Side-chain choices in a minibinder against ribosomal protein bL9

The surface this binder covers is mostly beta sheet, with an exposed strand edge, a patch of nonpolar side chains beside it, and polar and charged residues around the rim. It belongs to large ribosomal subunit protein bL9 from Lentisphaerota, and the sequence used here may be just one domain of that protein.

Target sequence: MAVELILLEDVKDLGQLGDKVRVAEGYARNYLLPRHLAARATKATLRILEAKKLALQKQAEDRLAVAQAMAEKITQTSVTLTMEATEENKLYGSVGAQQVVDALKEIGIEIERHAVQLAEPIKETGVFNLDIKLHDDVQAVLKLWVVAKKEPGQPAT

The binder is a 90-residue minibinder that faces the target with three strands of its own.

Starting sequence: SNLTRRERRRRARRIRRLGRRVARRVKRELGPGAEVRPLFIIDEAKKEPKGLALKIYADVDEREKRRYMRIIRRVLREFGAPKAEVKILQ

Predicted starting complex, target first:
Amino acid sequence: MAVELILLEDVKDLGQLGDKVRVAEGYARNYLLPRHLAARATKATLRILEAKKLALQKQAEDRLAVAQAMAEKITQTSVTLTMEATEENKLYGSVGAQQVVDALKEIGIEIERHAVQLAEPIKETGVFNLDIKLHDDVQAVLKLWVVAKKEPGQPAT
Amino acid sequence: SNLTRRERRRRARRIRRLGRRVARRVKRELGPGAEVRPLFIIDEAKKEPKGLALKIYADVDEREKRRYMRIIRRVLREFGAPKAEVKILQ
């Protein structure tokens, strides 16, 4: 005997949140219902599902809005890293994702290291346009100035 | 960009030459209180210059900074690089 339920969460090999499913009565009674993974399809459960969907949609919209605001701030600014370099514009060290994260934090932008799309560390001075992935649907381009320190005590020639 | 390797190398040489010329001219016009250096916008994938930028070290107030920017922008226009990026640092 099969019963009709509505999933309250994604359930592997059965369906996604909000799907109507027909399952064996034992499976429903002994697994899905006690674990709050599904509910019977009633007006009350449909209203609860709609409220949950709305809340999840709002959370997703909020995360997207935060990412978009951060992308705008990144796009409207530039970041300068002052590094020691040779006369041939080669850095003694390098600039990797962590240095970019630290530089952004100093201007009030906190991102995760993996958001910085940098295939190889930067080993020279220059201006670099780095991709920053802030959300599945949100990217920004960071303008990064990597500049040499002015050598103390050495006159210009 | 779909430029060939030869075309990218020619572009890079032009940009470097332009950078040296602009930097010398800007330094002459700003005077001894400024250190002027060309920088280059780097094509990360190809690790080659694709544009000119200019870095100036000078300890100046906002009024003098605006004067410097006017001079720099004029020189950049004369050299055909009116959109080159400029940063004045202390």
């Amino acid at each position: 005997m099969a019963v009709e339920l509505i999933l309250l969460e994604d359930v592997k090999d059965l369906g996604q949140l909000g799907d109507k499913v027909r399952v064996a009565e034992g499976y429903a009674r002994n697994y899905l219902l006690p674990r709050h993974l599904a509910a019977r399809a009633t007006k009350a459960t449909l209203r609860i599902l709609e409220a949950k969907k709305l809340a999840l949609q709002k959370q997703a919209e909020d995360r997207l809005a935060v990412a978009q605001a951060m992308a705008e701030k990144i796009t409207q600014t530039s970041v300068t890293l002052t590094m020691e370099a040779t006369e041939e514009n080669k850095l003694y060290g390098s600039v990797g994702a962590q240095q970019v994260v630290d530089a952004l934090k100093e201007i009030g932008i906190e991102i995760e290291r993996h958001a910085v799309q940098l295939a190889e560390p930067i080993k020279e001075t220059g201006v670099f346009n780095l991709d920053i992935k802030l959300h599945d649907d949100v990217q920004a381009v960071l303008k990064l100035w990597v500049v040499a320190k002015k050598e103390p005590g050495q006159p210009a020639t | 960009s779909n430029l060939t390797r030869r075309e990218r190398r020619r572009r890079a040489r032009r940009i470097r030459r332009l950078g040296r010329r602009v930097a010398r001219r800007v330094k002459r016009e700003l005077g001894p209180g400024a250190e002027v250096r060309p920088l280059f916008i780097i094509d990360e994938a190809k690790k080659e210059p694709k544009g000119l930028a200019l870095k100036i070290y000078a300890d100046v107030d906002e009024r003098e900074k605006r004067r410097y920017m006017r001079i720099i922008r004029r020189v950049l226009r004369e050299f055909g690089a009116p959109k080159a990026e400029v940063k004045i640092l202390q």

All structures and outcomes here come from computation, and none has been measured in an experiment. Each candidate is made from, and compared with, the best design so far, which I call the template. Substitutions are always in the binder, and target residues are identified as such.

The first candidate is K to A at position 55, on the binder's second strand, where the lysine lies against target V147. Predicted binding is improved, and this becomes the template. The alanine has no lasting contact with the target, but nearby binder Y57 now rests against target A148. A long, charged side chain may be a poor partner for this nonpolar spot, and trimming it may let its neighbors settle closer.

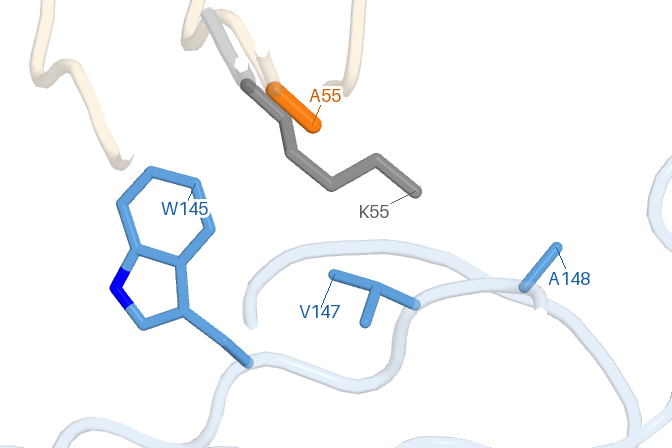
K to A at position 55 near target W145, V147 and A148, with the old side chain in gray, the new one in orange and target residues in blue. Dashes in these pictures mark polar contacts in a single prediction; the text counts only contacts that most of the models share.

On the same strand, A to M at position 53 replaces a small residue that touches the ring of target W145. This is expected to hurt badly, and the template keeps its alanine. The complex cannot be modelled reliably, so there are no new contacts to inspect. My guess is that methionine is too long for the space between the two sheets.

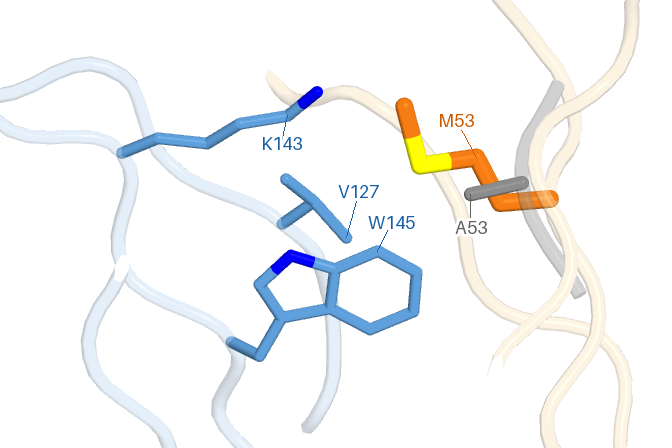
A to M at position 53, with target V127, K143 and W145.

Next is K to T at position 87, on the third strand. In the template, this lysine hydrogen bonds to target T80 and lies against both T80 and W145. Predicted binding is essentially unchanged, so lysine stays. Threonine keeps the contact with target W145 but no longer reaches T80, which suggests that the hydrogen bond adds little on balance.

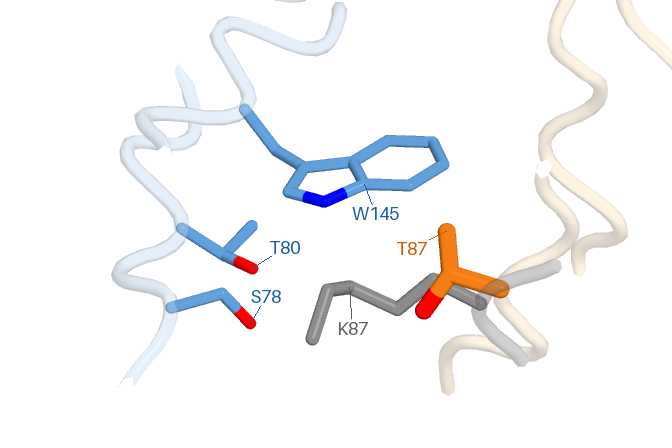
K to T at position 87, with target S78, T80 and W145.

K to I at position 50 alters a second-strand lysine that only grazes target N129. The substitution is expected to help, and it joins A55 in the template. Isoleucine makes no persistent contact with the target, so the contacts do not explain the gain. Beta-branched residues generally favor strand conformations, and one possibility is that this one steadies the binder's own sheet.

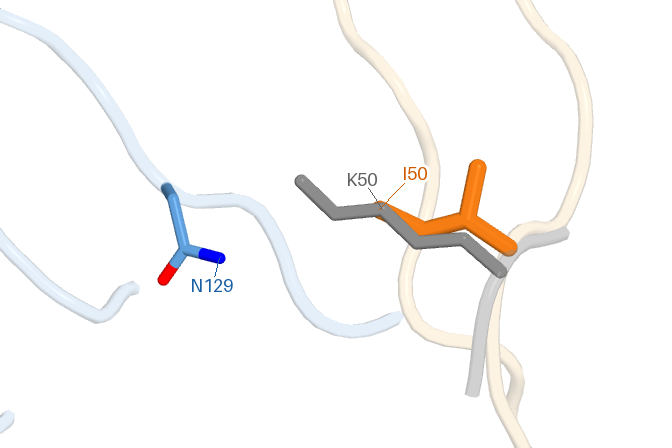
K to I at position 50, with target N129.

A to V at position 53 returns to the alanine that sits against target W145. Predicted binding stays about level, and the substitution is not carried forward. Valine touches target V127 as well as W145. Elsewhere, binder K47 gains a salt bridge to target E120, while binder E85 stops leaning on target K143. Taken with the methionine result, this suggests a site with room for a compact side chain, little reward for filling it further, and no room for a long one.

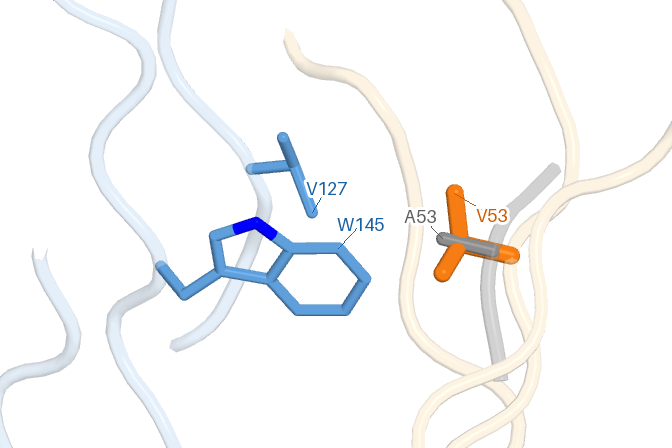
A to V at position 53, with target V127 and W145.

On the first strand, F to N at position 40 changes a residue whose backbone is hydrogen bonded to the backbone of target V127. Predicted binding is improved, and the template now carries N40, I50 and A55. Asparagine keeps the same backbone bond, and the gains appear on either side of it. Binder L39 now meets target G126, and binder I42 and E44 both form backbone hydrogen bonds with target N129. The pairing between the binder's strand and the target's therefore runs further. Plausibly, removing a bulky ring that had no partner on the target lets the strand line up better.

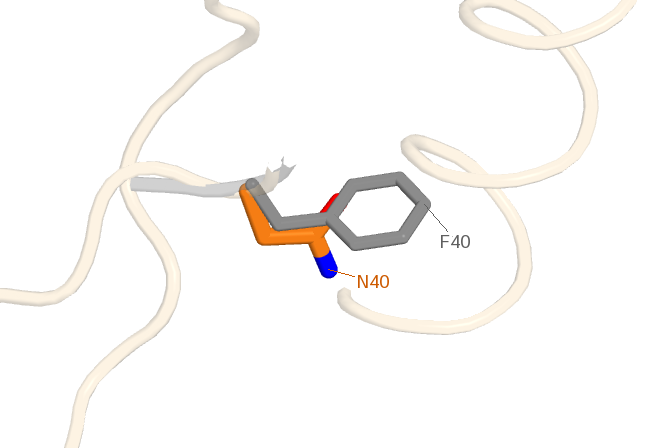
F to N at position 40, with no target residue near enough to be drawn.

I to V at position 42 shortens a residue within that pairing. The isoleucine bonds through its backbone to target V127 and N129, and its side chain rests on target F128. There is no appreciable change in predicted binding, and isoleucine remains. Valine preserves all of these interactions, so the extra methyl group seems to matter little. Both residues are nonpolar and beta-branched, which suits a strand lying beside an aromatic ring.

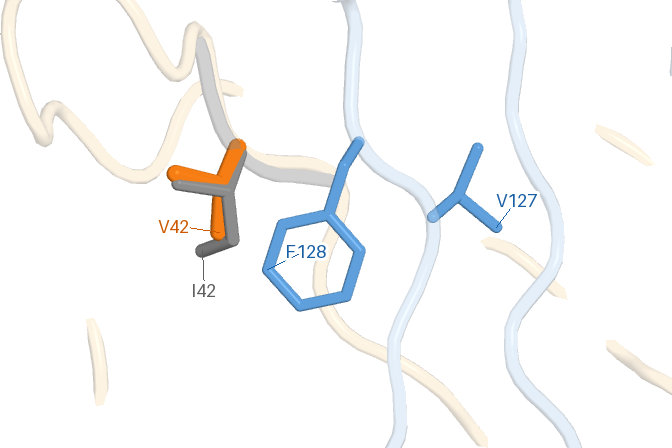
I to V at position 42, with target V127 and F128.

The following candidate has E to Y at position 85, on the third strand. The glutamate forms a salt bridge with target K143 and lies against that lysine and target W145. The substitution is expected neither to help nor to hurt, so the template stands. Tyrosine still touches both residues, reaches target V127 and hydrogen bonds to target N129. However, the salt bridge is gone, and binder I41 loses its contact with target V127. The gains and losses probably cancel.

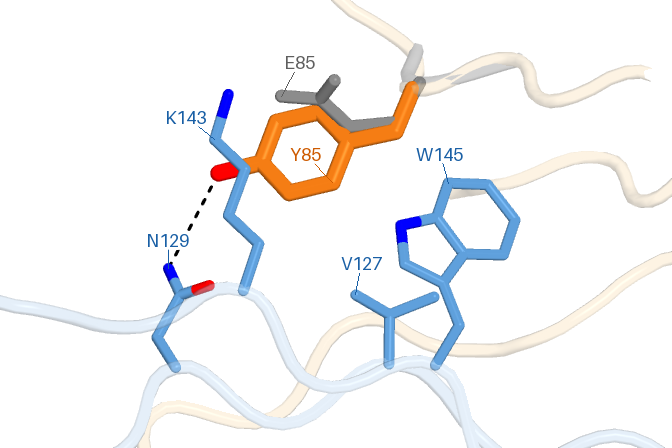
E to Y at position 85, with target V127, N129, K143 and W145.

E to D at position 44 falls in the loop after the first strand, where the glutamate touches target L118 and L130 and shares a backbone hydrogen bond with target N129. Predicted binding is about the same, and glutamate is retained. The shorter aspartate keeps the backbone bond and the contact with target L130 but gives up L118. Reaching that leucine appears to be dispensable.

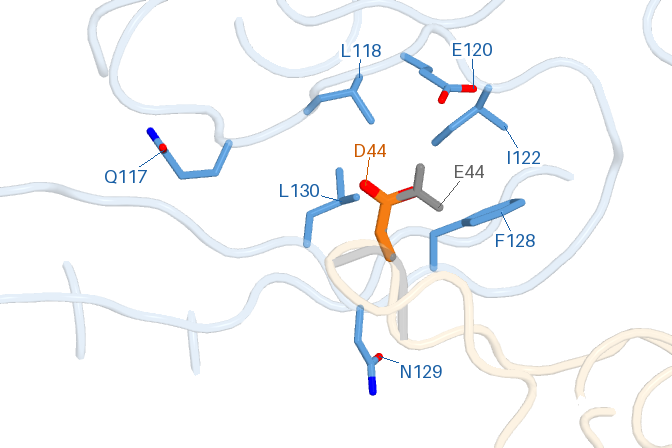
E to D at position 44, with target residues including L118, N129 and L130.

With L to S at position 89, the candidate changes a third-strand leucine that sits against target V147. Predicted binding is reduced, and the leucine stays. Serine has no stable contact with the target, and a new hydrogen bond from binder R37 to the backbone of target A148 evidently does not compensate. The likely cost is the loss of nonpolar cover over the valine, which a small hydroxyl-bearing side chain cannot supply.

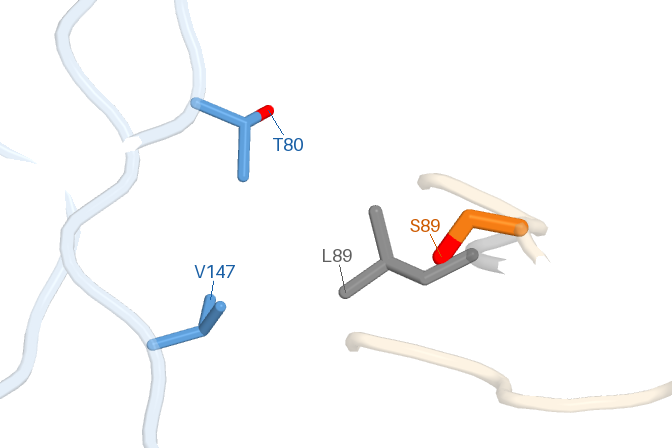
L to S at position 89, with target T80 and V147.

K to F at position 87 revisits the lysine beside target W145. In the current template it touches that ring and hydrogen bonds to target S78 and T80. Predicted binding is sharply reduced, and the candidate is set aside. Phenylalanine contacts target T80 and W145 but forms no hydrogen bonds. Lost bonds alone are an unlikely explanation, since threonine also dropped the bond to target T80 at no clear cost, albeit in an earlier template. More probably, a rigid, bulky ring fits poorly here, or it shields the target's hydroxyl groups from water without giving them a partner.

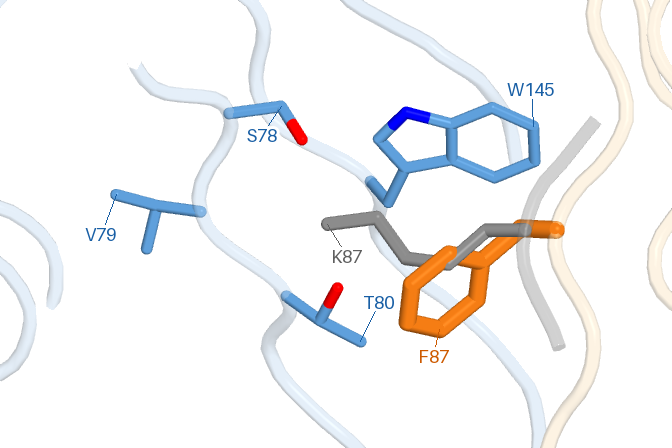
K to F at position 87, with target S78, V79, T80 and W145.

Y to K at position 68 is on the binder's second helix, where the tyrosine has no regular contact with the target. The substitution leaves predicted binding much as it was and is not adopted. Lysine does not engage the target either, as one would expect for a position outside the interface.

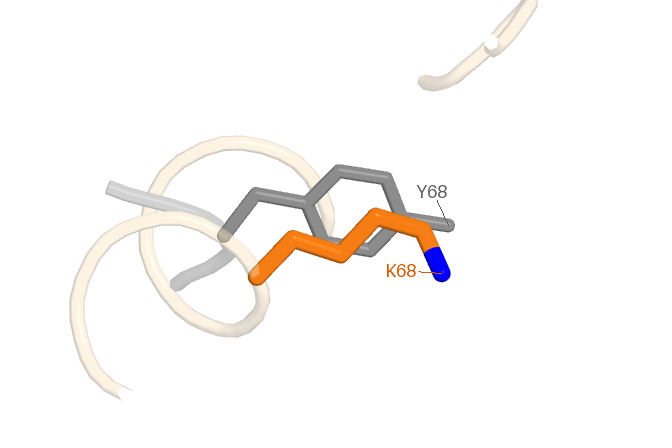
Y to K at position 68, with no target residue within drawing distance.

Back on the first strand, R to M at position 37 replaces an arginine that hydrogen bonds to target N89. The expected effect is neutral, and the template keeps arginine. Methionine lies against target T125 and A148 instead. This position seems able to trade a polar interaction for nonpolar contact of similar worth.

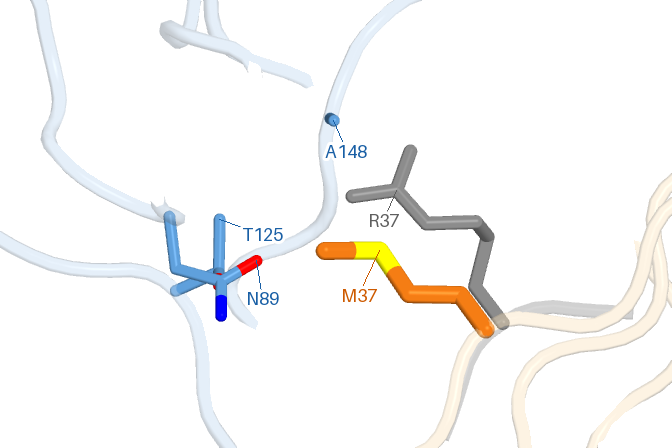
R to M at position 37, with target N89, T125 and A148.

D to N at position 43 removes the charge from a first-strand residue that just brushes target N129. Predicted binding is effectively unchanged, so aspartate remains. Asparagine makes the same glancing contact, and the side chain is probably too loosely involved for its charge to matter.

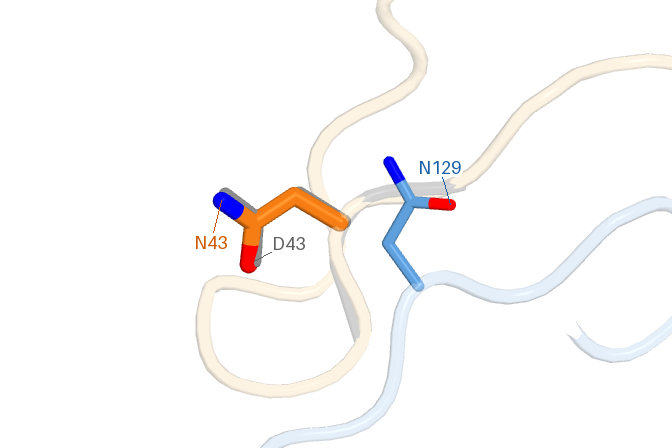
D to N at position 43, with target N129.

E to P at position 44 again changes the loop glutamate that touches target L118 and L130 and pairs with the backbone of target N129. This one is expected to hurt, and it is not kept. Proline lies against target F128, N129 and L130, and binder K47 gains a salt bridge to target E120, but the backbone hydrogen bond disappears. Proline has no amide hydrogen to donate, and it also restricts the shape of the backbone. Since aspartate lost target L118 without penalty while keeping the bond, the backbone is the likelier source of the loss.

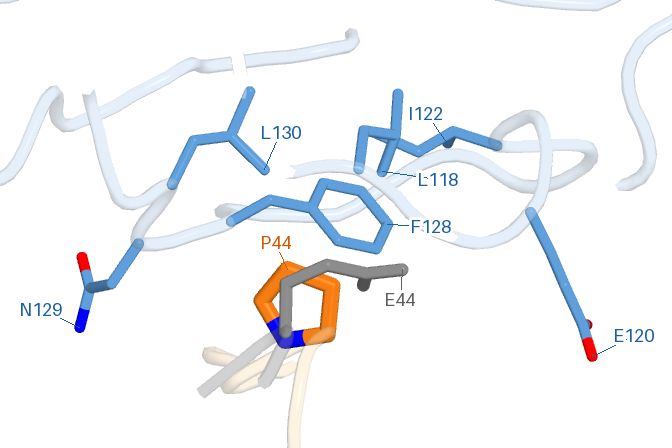
E to P at position 44, with target residues including L118, F128, N129 and L130.

On the second strand, Y to L at position 57 replaces a tyrosine that hydrogen bonds to the backbone of target A148 and leans on target K150. Predicted binding holds about steady, and tyrosine stays in the template. Leucine keeps the contact with target K150 but cannot make the hydrogen bond. Meanwhile, binder A55 comes into contact with target W145 and V147, and binder L89 with target T80. This closer fit nearby may offset the missing bond.

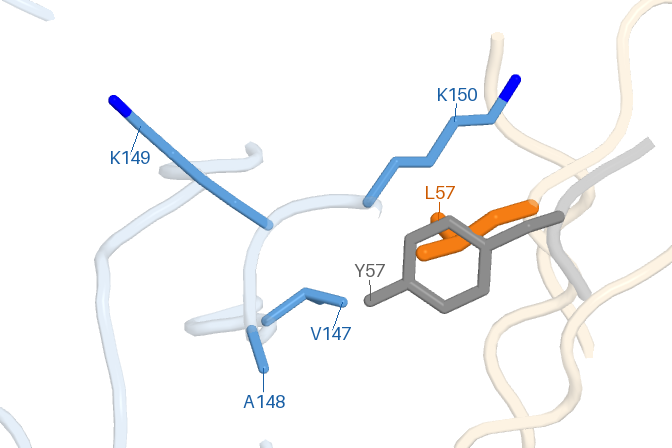
Y to L at position 57, with target V147, A148, K149 and K150.

E to A at position 35 trims a first-strand glutamate that makes only marginal contact with target K150 in the template. No real difference in binding is predicted, and the template is left as it is. Alanine just skims target P152. The glutamate does form a salt bridge with target K150 in the starting design, but that is already absent from the template, so there is probably little to lose.

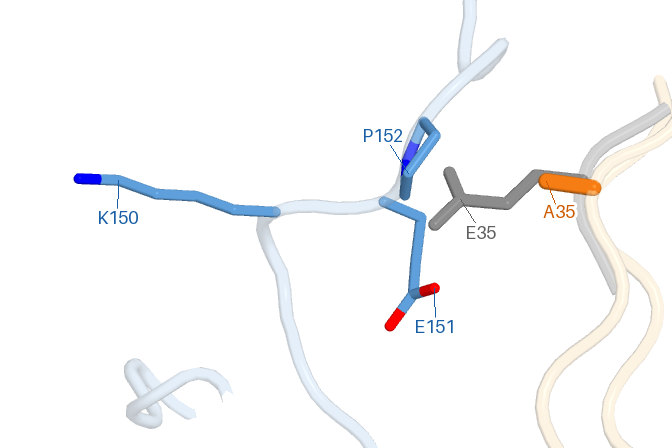
E to A at position 35, with target K150, E151 and P152.

The best design overall combines K to A at position 55, K to I at position 50 and F to N at position 40. Its predicted binding is greatly improved over the starting design, and its interface is modelled with confidence.

Final sequence: SNLTRRERRRRARRIRRLGRRVARRVKRELGPGAEVRPLNIIDEAKKEPIGLALAIYADVDEREKRRYMRIIRRVLREFGAPKAEVKILQ

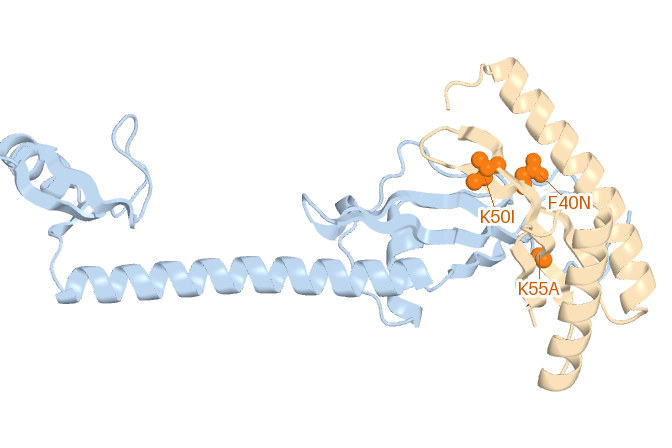
The whole final complex, with the target in pale blue, the binder in pale orange and the side chains that differ from the start as orange spheres.

Against this target, the predictions favor a binder that pairs a strand with the backbone of target V127 and N129. Binder positions 40, 42 and 44 carry that pairing. Asparagine is preferred to phenylalanine at 40, either isoleucine or valine at 42 suits target F128, and either glutamate or aspartate at 44 keeps the backbone bond.

Beside the paired strands, the predictions favor nonpolar cover of modest size over target V127, W145 and V147, supplied by binder L39, I41, A53 and L89, although 39 and 41 are never varied here. Position 53 takes alanine or valine, position 55 does better with alanine than lysine, and position 50 does better with isoleucine than lysine despite having no lasting target contact. Around the rim, binder R37, Y57, E85 and K87 provide polar interactions, and each can be exchanged individually for at least one other residue with little predicted effect. The things to avoid are a long side chain such as methionine at 53, a bulky ring such as phenylalanine at 87, proline at 44, and a small polar residue such as serine in place of the leucine at 89.